The target is a bacterial DUF4440 domain-containing protein, and the binder is a 93-residue minibinder.

Target sequence: MTRASCEPARTTDPDLVAIRDELASREPVFHRPEWGTTRADFDRMLAGCFWETGASGRRYSRAFVLDELERRYASPPLDDDWESCDFHCQRLADDLYLLTYSLRQGARETRRSTIWQRAGSEWKIVFHQGTIVQDA
Starting design: GYIDDNEEYEAFYKWAKSEYKSKKRKAKRIDKGLKQKHLAELKRMDDFNTRLHKDALNMIKKTSGKLQKKFIKLAEDILELVIYIKRLVKRLQ

Co-folded model of the target and the binder:
Amino acid sequence: MTRASCEPARTTDPDLVAIRDELASREPVFHRPEWGTTRADFDRMLAGCFWETGASGRRYSRAFVLDELERRYASPPLDDDWESCDFHCQRLADDLYLLTYSLRQGARETRRSTIWQRAGSEWKIVFHQGTIVQDA
Amino acid sequence: GYIDDNEEYEAFYKWAKSEYKSKKRKAKRIDKGLKQKHLAELKRMDDFNTRLHKDALNMIKKTSGKLQKKFIKLAEDILELVIYIKRLVKRLQ
């Protein structure tokens, strides 16, 4: 049982609201076909140093993630049963932002953390991690 | 991130099984002292477990062997819980 007092105050700095909203429009990153559906698209969205941690705790390399995204988009079109909410944005350094949010896919809720890098007029993902919300 | 291997499917199974057990215990606890104040919570549990059942059915399609058999059993268990919760809701309406 979690007391409400353990929850953080998660107000995005007013100076970051525009960036938060821009990044939120891209999340969940690989479920938004308007931002890309091909391996080349995904390759442009990932920084060279990218890797991620899955909900299992397993770590996945850039190459593995690209292979799996390509396979996913070769499958029959499914399933838009997701909702995102509770976006928060924090500046970590110049051109480097931590975006966090909650994602529901079917019955499962996860907390997502994405480190975004601004590269000129583009945004690239440096790191992503999902954590399963237990007993929500 | 993107899930496509047995470790991610096993992690999903462990999570879903834990959620099923938790909701089953809660439903049984509510049943012991069933009151009108419980109606909203029971409806939320019904919604959640109905979605969880659908997720388990989808995992049957994605898995094989021993893991698939686990999801088949879990889907059956969740469906039984959904029916049980729906009966509790009916008793309050």
């Amino acid at each position: 049982m979690t007391r409400a007092s353990c929850e953080p105050a998660r107000t995005t700095d007013p100076d970051l609201v525009a960036i938060r909203d821009e990044l939120a429009s891209r999340e969940p990153v690989f479920h938004r076909p308007e931002w890309g559906t091909t391996r080349a698209d995904f390759d442009r969205m990932l920084a060279g140093c990218f890797w991620e941690t899955g909900a299992s705790g397993r770590r996945y390399s850039r190459a593995f993630v690209l292979d799996e995204l390509e396979r996913r988009y070769a499958s029959p079109p499914l399933d838009d049963d997701w909702e995102s909410c509770d976006f928060h944005c924090q500046r970590l350094a110049d051109d480097l932002y931590l975006l966090t949010y909650s994602l529901r896919q079917g019955a499962r809720e996860t907390r997502r953390s994405t480190i975004w890098q601004r590269a000129g007029s583009e945004w690239k993902i440096v790191f992503h991690q999902g954590t399963i919300v237990q007993d929500a | 991130g993107y899930i496509d291997d047995n470790e991610e499917y096993e992690a999903f199974y462990k999570w879903a099984k834990s959620e099923y057990k938790s909701k089953k215990r809660k439903a049984k606890r509510i049943d012991k002292g069933l009151k009108q104040k419980h109606l909203a919570e029971l409806k939320r549990m019904d919604d959640f477990n109905t979605r969880l059942h659908k997720d388990a059915l989808n995992m049957i399609k994605k898995t094989s062997g021993k893991l698939q058999k686990k999801f088949i059993k879990l889907a059956e268990d969740i469906l039984e819980l959904v029916i049980y919760i729906k009966r509790l809701v009916k008793r309050l309406q």

Everything that follows, the structures as well as the verdicts of better or worse, was computed by predictive models; nobody measured binding.

## Trial 1: E7D

The first mutation, E7D, was computed to be neutral, so the starting sequence remained the working design. Position 7 sits near the start of the binder's first helix, where E7 lay against the target's R58, an arginine on a strand. D7 stayed against R58 and was modelled in a salt bridge with it. Aspartate is one carbon shorter than glutamate but has the same charge, which probably explains why so little changed.

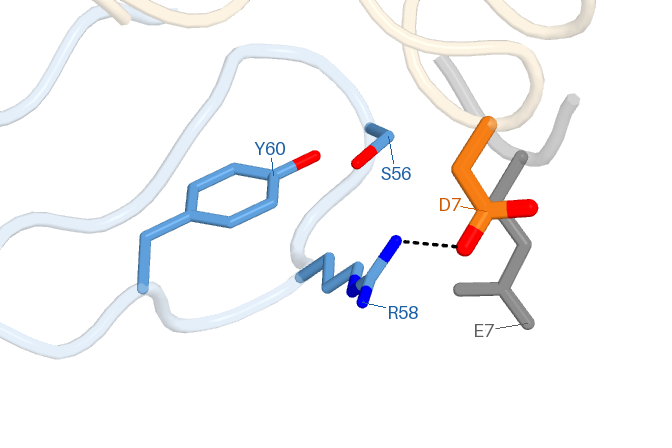
Close-up of E7D, with the old side chain in gray, the new one in orange and the target's S56, R58 and Y60 in blue. These views use one predicted model apiece and draw its polar contacts as dashes; the discussion ignores those that don't recur across predictions.

## Trial 2: D4E, E7D and K69E

This trial combined D4E in the N-terminal loop, E7D again, and K69E in the third helix. In silico, the trio performed about as well as the working design, which was kept. D4 had only grazed the target's E68, whereas E4 was modelled in a salt bridge with the target's R72. D7 paired with R58 as before, and residue 69 had no lasting contact in either form. The added salt bridge brought no clear predicted gain, perhaps because charged pairs at an exposed edge are often worth little.

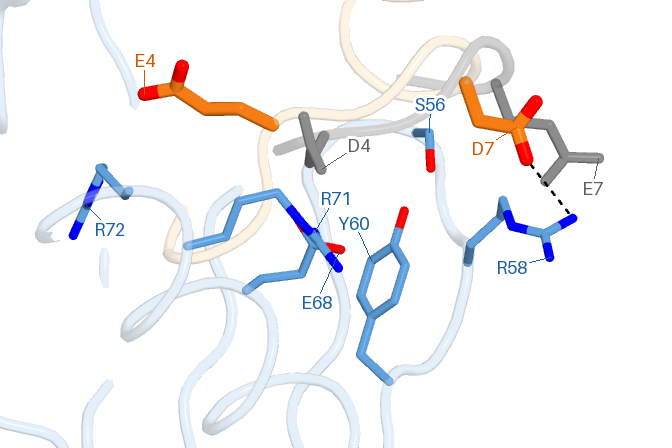
Close-up of E7D and D4E, with the target's S56, R58, Y60, E68, R71 and R72.

## Trial 3: D5M

D5M, a single mutation in the N-terminal loop, underperformed the working design in silico by a wide margin and was dropped. D5 had formed a salt bridge with the target's R58. Methionine has no charge and cannot replace that bond. The model gave no reliable placement for the variant, however, so its new contacts could not be read, and the lost charge was only a possible reason.

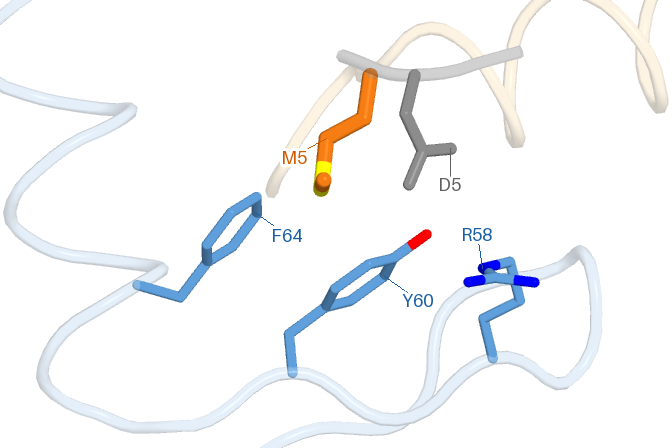
Close-up of D5M, with the target's R58, Y60 and F64.

## Trial 4: Y2Q, W15V and E19R

Here Y2Q in the loop was joined by W15V and E19R, both on the first helix. Together they were predicted to be very harmful, and the working design stood. Y2 had made a backbone H-bond to the target's E52. W15 had covered the target's A107, R108 and I132, and the side chain of E19 had H-bonded to the backbone of D135. Two aromatic side chains were lost at once, which may have cost buried surface. With no dependable pose for the variant, the blame could not be divided among the three.

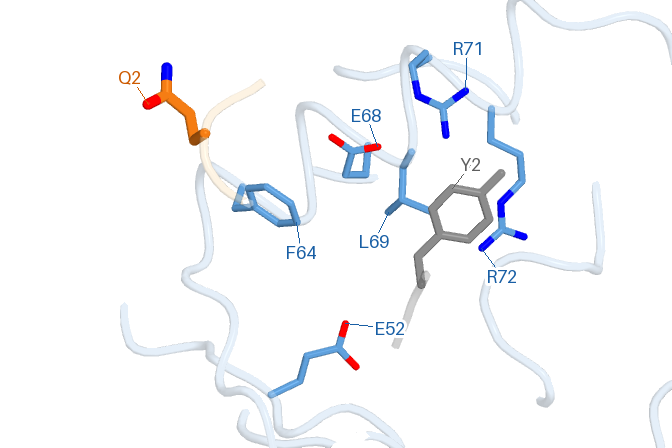
Close-up of Y2Q, the variant laid onto the earlier design's pose, with the target's E52, F64, E68, L69, R71 and R72.

## Trial 5: F48Q

F48Q, on the second helix, brought a large predicted loss, so the phenylalanine stayed in the working design. F48 had rested on the target's A107, a small nonpolar residue in a loop. Glutamine is polar and lacks the aromatic ring, so it was probably a poorer partner for that greasy spot. The model did not settle on a trustworthy position for the variant, which leaves this as an inference from chemistry alone.

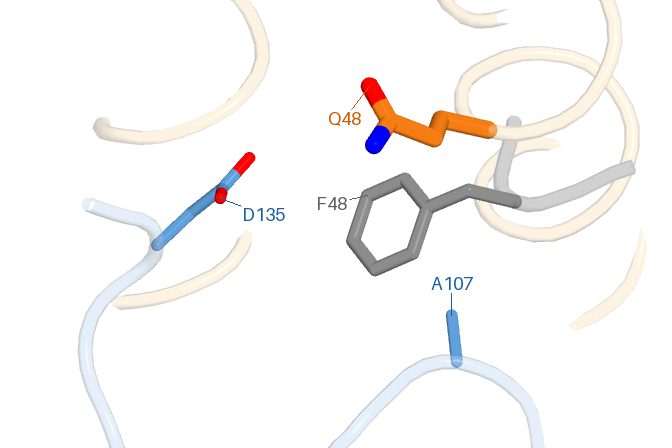
Close-up of F48Q, with the target's A107 and D135.

## Trial 6: E19K

With E19K, on the first helix, computed binding went down sharply, and the mutation was not carried forward. The E19 side chain had H-bonded to the backbone of the target's D135, although the two acidic side chains also sat uncomfortably near each other. On charge alone, lysine should have suited D135 better. The prediction said otherwise, and without a reliable pose the contacts do not explain why.

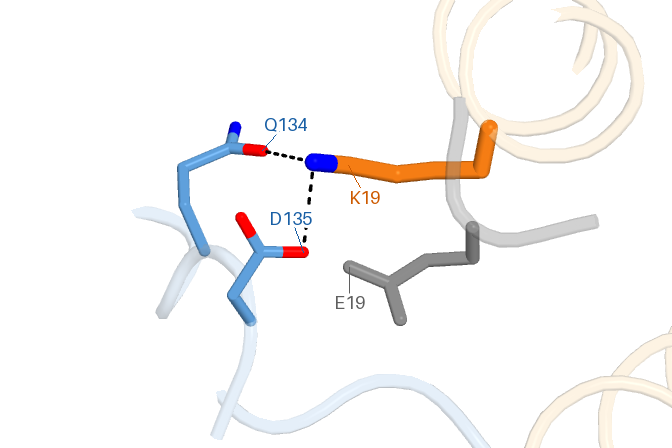
Close-up of E19K, with the target's Q134 and D135.

## Trial 7: D5P

D5P, a second mutation at loop position 5, outperformed the working design in silico by a clear margin and became the new working design. The salt bridge from D5 to the target's R58 was gone. In its place, P5 nestled against the target's Y60, F64 and E68. Nearby, G1 gained a backbone-to-backbone H-bond with T53, and Y2 gained H-bonds to E27 and T114. Proline is rigid as well as nonpolar, so it may have helped hold the loop in a good shape. M5 had also given up the charge and fared badly, so losing the salt bridge could not by itself account for that earlier failure.

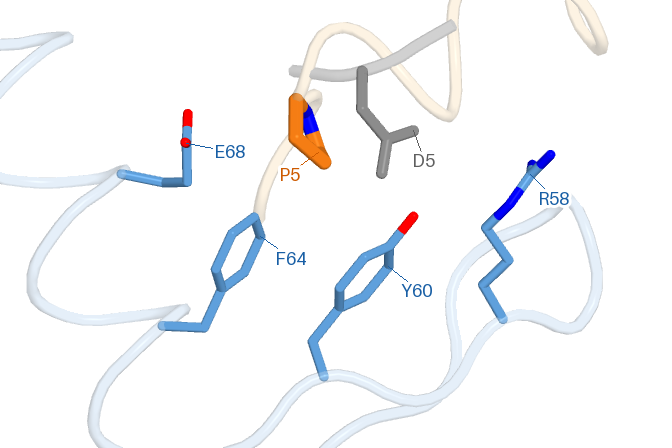
Close-up of D5P, with the target's R58, Y60, F64 and E68.

## Trial 8: E7L, F12Y and R51A

This trial put E7L and F12Y on the first helix and R51A on the second. The set was computed to be unfavorable, a plain loss, and the working design with P5 was retained. L7 still touched the target's R58, but the backbone H-bond from position 7 to R58 was no longer seen. Y12 kept its predecessor's place against R108. A51 held on to A107 but no longer reached G106. Alanine is much smaller than arginine, so lost surface at position 51 may have contributed, though the trial could not separate the three mutations.

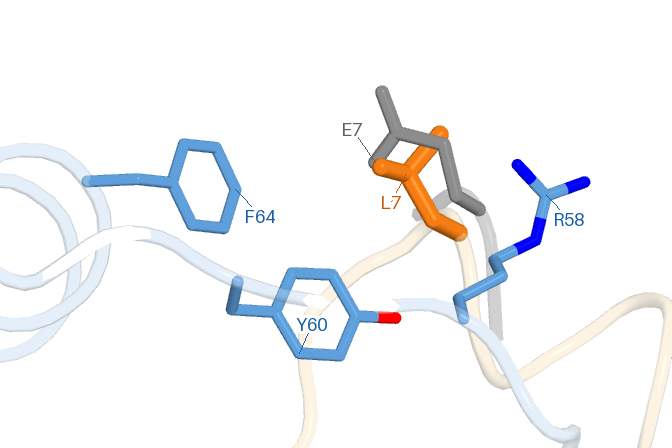
Close-up of E7L, with the target's R58, Y60 and F64.

## Trial 9: E8N

E8N, on the first helix, was predicted to be harmless, neither helping nor hurting to any clear degree, and the working design was left alone. E8 had leaned on the target's G54, S56 and Y60, with side-chain H-bonds to S56 and Y60 and to the backbone of A55 and S56. N8 kept only an H-bond to S56. Contacts from P5 to Y60 and from A11 to S56 also disappeared, while Y2 settled against E52. Asparagine is shorter but still polar, which may be why the much thinner set of contacts cost so little.

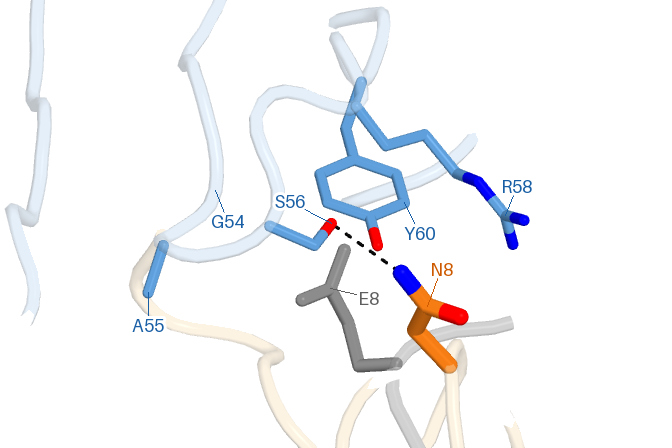
Close-up of E8N, with the target's G54, A55, S56, R58 and Y60.

## Trial 10: Y2H, S22V and L52A

Three mutations came together here: Y2H in the loop, S22V on the first helix and L52A on the second. Their combined effect was a large predicted loss, and none was adopted. In the working design Y2 was deeply involved, H-bonding to the target's E27, T114 and H128 and lying among V29, F30, F50, I125 and H128. L52 rested on A107, and S22 merely brushed D135. Histidine and alanine are smaller than the residues they replaced, so poorer filling of the site is a reasonable suspicion. No dependable pose emerged to test it or to separate the mutations.

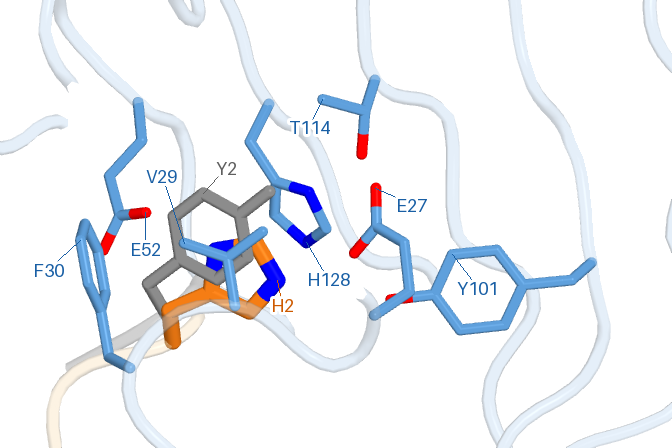
Close-up of Y2H, with the target's E27, V29, F30, E52, Y101, T114 and H128.

## Trial 11: F12D

F12D, a lone mutation on the first helix, underperformed badly in silico, and F12 was kept. The phenylalanine had been lying against the target's R108. An acid facing an arginine might look like a sound trade, yet the prediction went strongly the other way. One likely reason is that D12 gives up the broad aromatic face that had covered R108. The variant's own pose was too uncertain to confirm it.

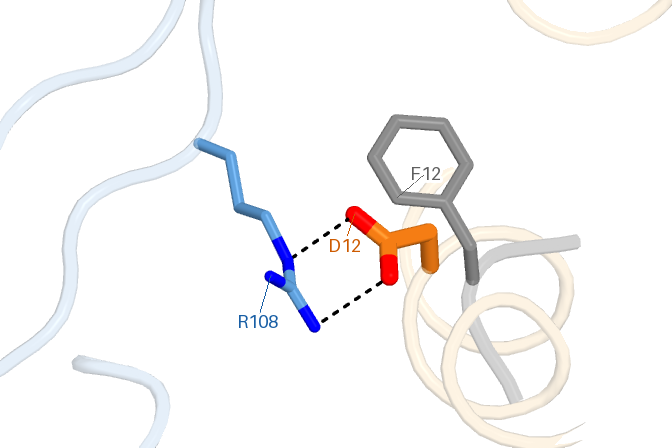
Close-up of F12D, with the target's R108.

## Trial 12: P5L, K37E and V89I

This trial joined P5L in the loop to K37E on the second helix and V89I on the third. The combination was predicted to be very harmful, so P5 remained in the working design. L5 touched the same target residues as P5 had, namely Y60, F64 and E68, while positions 37 and 89 had no lasting contact before or after. The visible damage was next door, where I3 lost its backbone H-bond to E52 and its hold on Y60 and F64. Leucine is nonpolar but more flexible than proline, so the loop may have shifted, though the other two mutations cannot be ruled out.

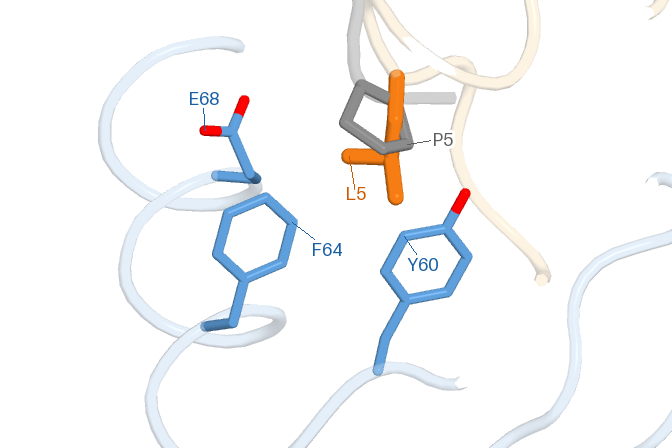
Close-up of P5L, with the target's Y60, F64 and E68.

## Trial 13: Y2W, P5D and K62R

Y2W and P5D in the loop were tested with K62R on the second helix. Computed binding dropped heavily, and the working design did not change. W2 abandoned the pocket that Y2 had occupied and was modelled against the target's H31 instead. D5 hardly met Y60 or F64, and R62 only grazed L78 and D79. E7 did gain a salt bridge with R58, but G1 lost its backbone H-bonds to T53 and R112, and I3 lost its own to E52. Tryptophan is larger than tyrosine and may not have fitted the same space, but P5D changed the loop at the same time.

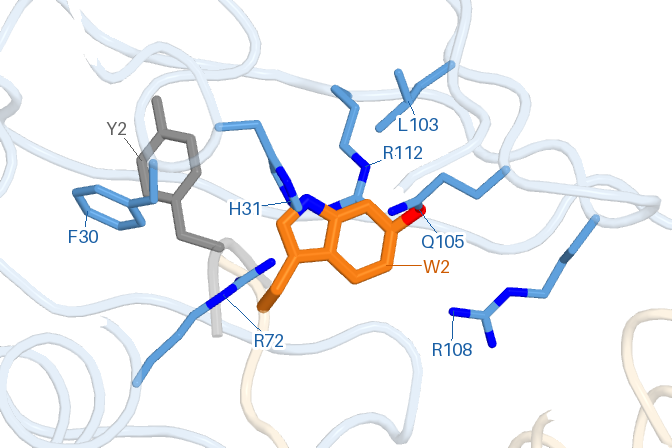
Close-up of Y2W, with the target's F30, H31, R72, L103, Q105, R108 and R112.

## Trial 14: E7D

E7D returned, this time alongside P5, and again made no clear difference to computed binding. The working design kept its glutamate. The backbone H-bond from position 7 to the target's R58 vanished, though D7 still lay against that arginine, and D4 picked up a salt bridge with R108. Both acids suit a basic neighbor, which fits a neutral result in either setting.

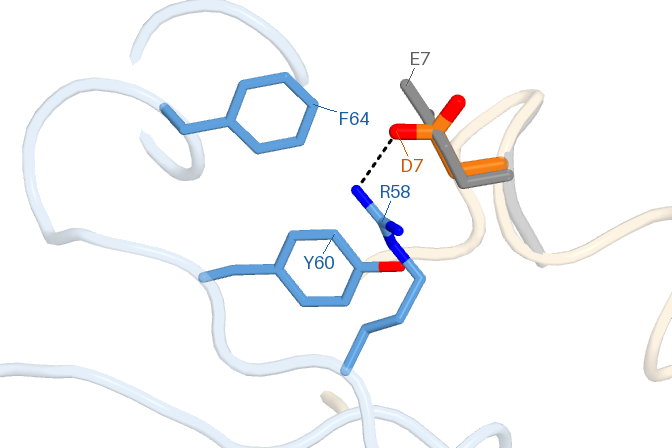
Close-up of E7D, with the target's R58, Y60 and F64.

## Trial 15: N6E, A11S and K62R

This trial placed N6E and A11S on the first helix and K62R on the second. Together they brought a large predicted gain, and all three entered the working design. The contacts do not explain it. S11 sat against the target's S56 just as A11 had, and positions 6 and 62 had no lasting contact with the target in either form. The benefit might lie within the binder itself, but nothing here shows that, or which mutation mattered.

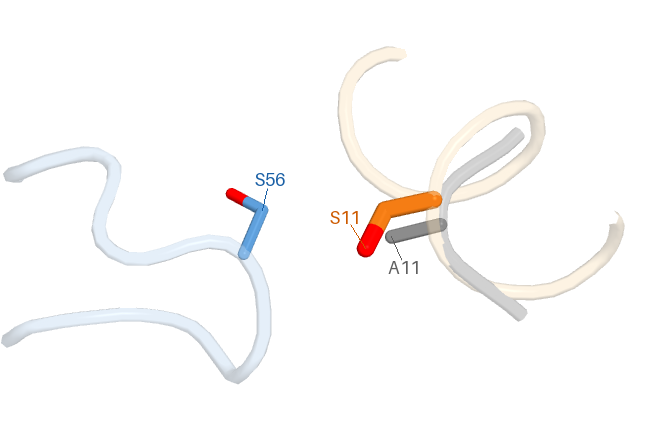
Close-up of A11S, with the target's S56.

## Trial 16: R51E

R51E, on the second helix, was computed to be strongly unfavorable, and the working design kept its arginine. R51 had formed a salt bridge with the target's D81 and rested on G106 and A107, despite having the like-charged R104 nearby. E51 retained only A107. Reversing the charge removed the attraction to D81 and probably replaced it with repulsion.

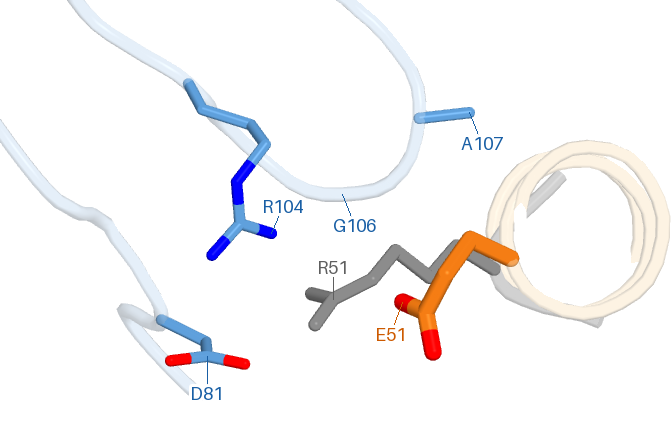
Close-up of R51E, with the target's D81, R104, G106 and A107.

## Trial 17: P5D, E7D and E76I

P5D restored the original loop residue, accompanied by E7D on the first helix and E76I on the third. The trio underperformed the working design by a wide margin in silico and was set aside. D5 and D7 each formed a salt bridge with the target's R58. Even so, P5's contacts with Y60, F64 and E68 were gone, as were G1's backbone H-bonds to T53 and R112 and Y2's H-bond to E27. Extra charge pairing probably did not make up for the disturbed loop, although E76I, which touched nothing, may also have played a part.

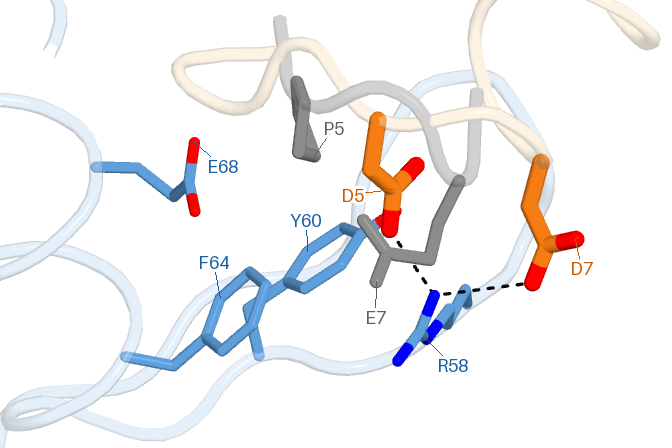
Close-up of P5D and E7D, with the target's R58, Y60, F64 and E68.

## Trial 18: E7V, S22T and R51Y

The last set was E7V and S22T on the first helix with R51Y on the second. It was predicted to be harmful, a plain loss rather than a large one, and the working design held. V7 lay against the target's R58 and Y60 but lost the backbone H-bond to R58. Y51 kept G106 and A107 while giving up the salt bridge with D81, and T22 had no lasting contact. Neither valine nor tyrosine carries a charge, so weaker pairing with the target's charged residues is a plausible cause, shared among the mutations.

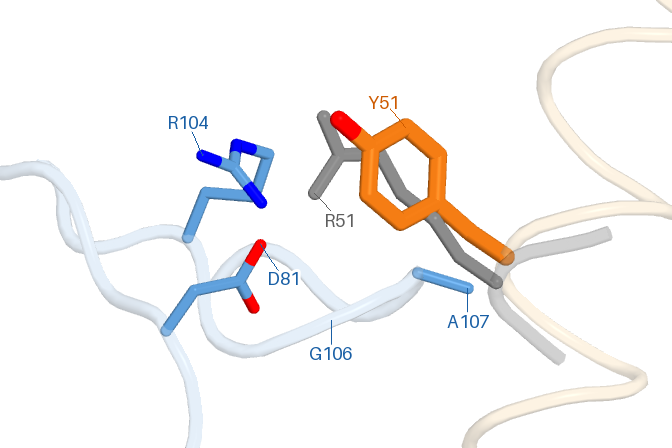
Close-up of R51Y, with the target's D81, R104, G106 and A107.

## The final design

The overall best was therefore the working design from trial 15. It differs from the start by D5P, N6E, A11S and K62R, and its predicted gain over the start is large.

Final design: GYIDPEEEYESFYKWAKSEYKSKKRKAKRIDKGLKQKHLAELKRMDDFNTRLHKDALNMIKRTSGKLQKKFIKLAEDILELVIYIKRLVKRLQ

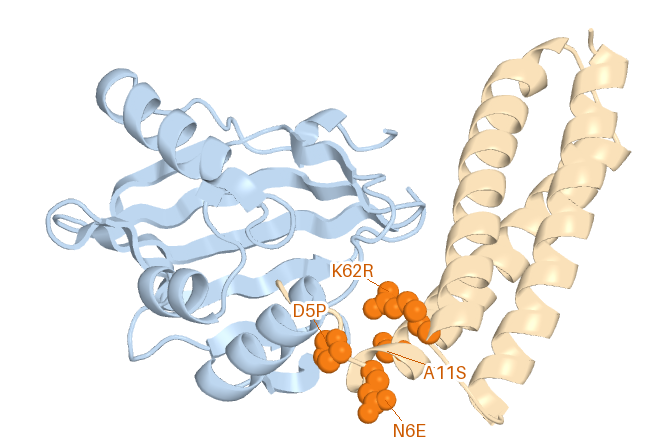
The whole final complex, with the target in pale blue, the binder in pale orange and the side chains that differ from the start as orange spheres.

## What this target wants from a binder

The predictions favor a snug N-terminal loop. Tyrosine at position 2 reaches both polar and greasy target residues around E27, F30, T114 and H128. Glutamine, histidine and tryptophan all appeared in losing sets, though never alone. Position 5 favors proline against Y60, F64 and E68. Methionine failed there by itself, and leucine and aspartate failed in company. I3, never varied, links the same patch to E52.

On the first helix, an acid at position 7 suits R58, and aspartate served as well as glutamate. Position 8 tolerated a shorter polar residue near S56. Position 12 favors an aromatic over an acid against R108, while W15 covers A107, R108 and I132 but was tested only in a group. E19 is best left alone, since lysine was predicted to be very harmful for reasons the contacts leave open.

On the second helix, phenylalanine at 48 is favored over glutamine beside A107, with L52 close by. Arginine at 51 suits D81, and an acid there should be avoided. Finally, the largest single step forward came from mutations whose contacts with the target hardly changed, a reminder that visible contacts do not tell the whole story.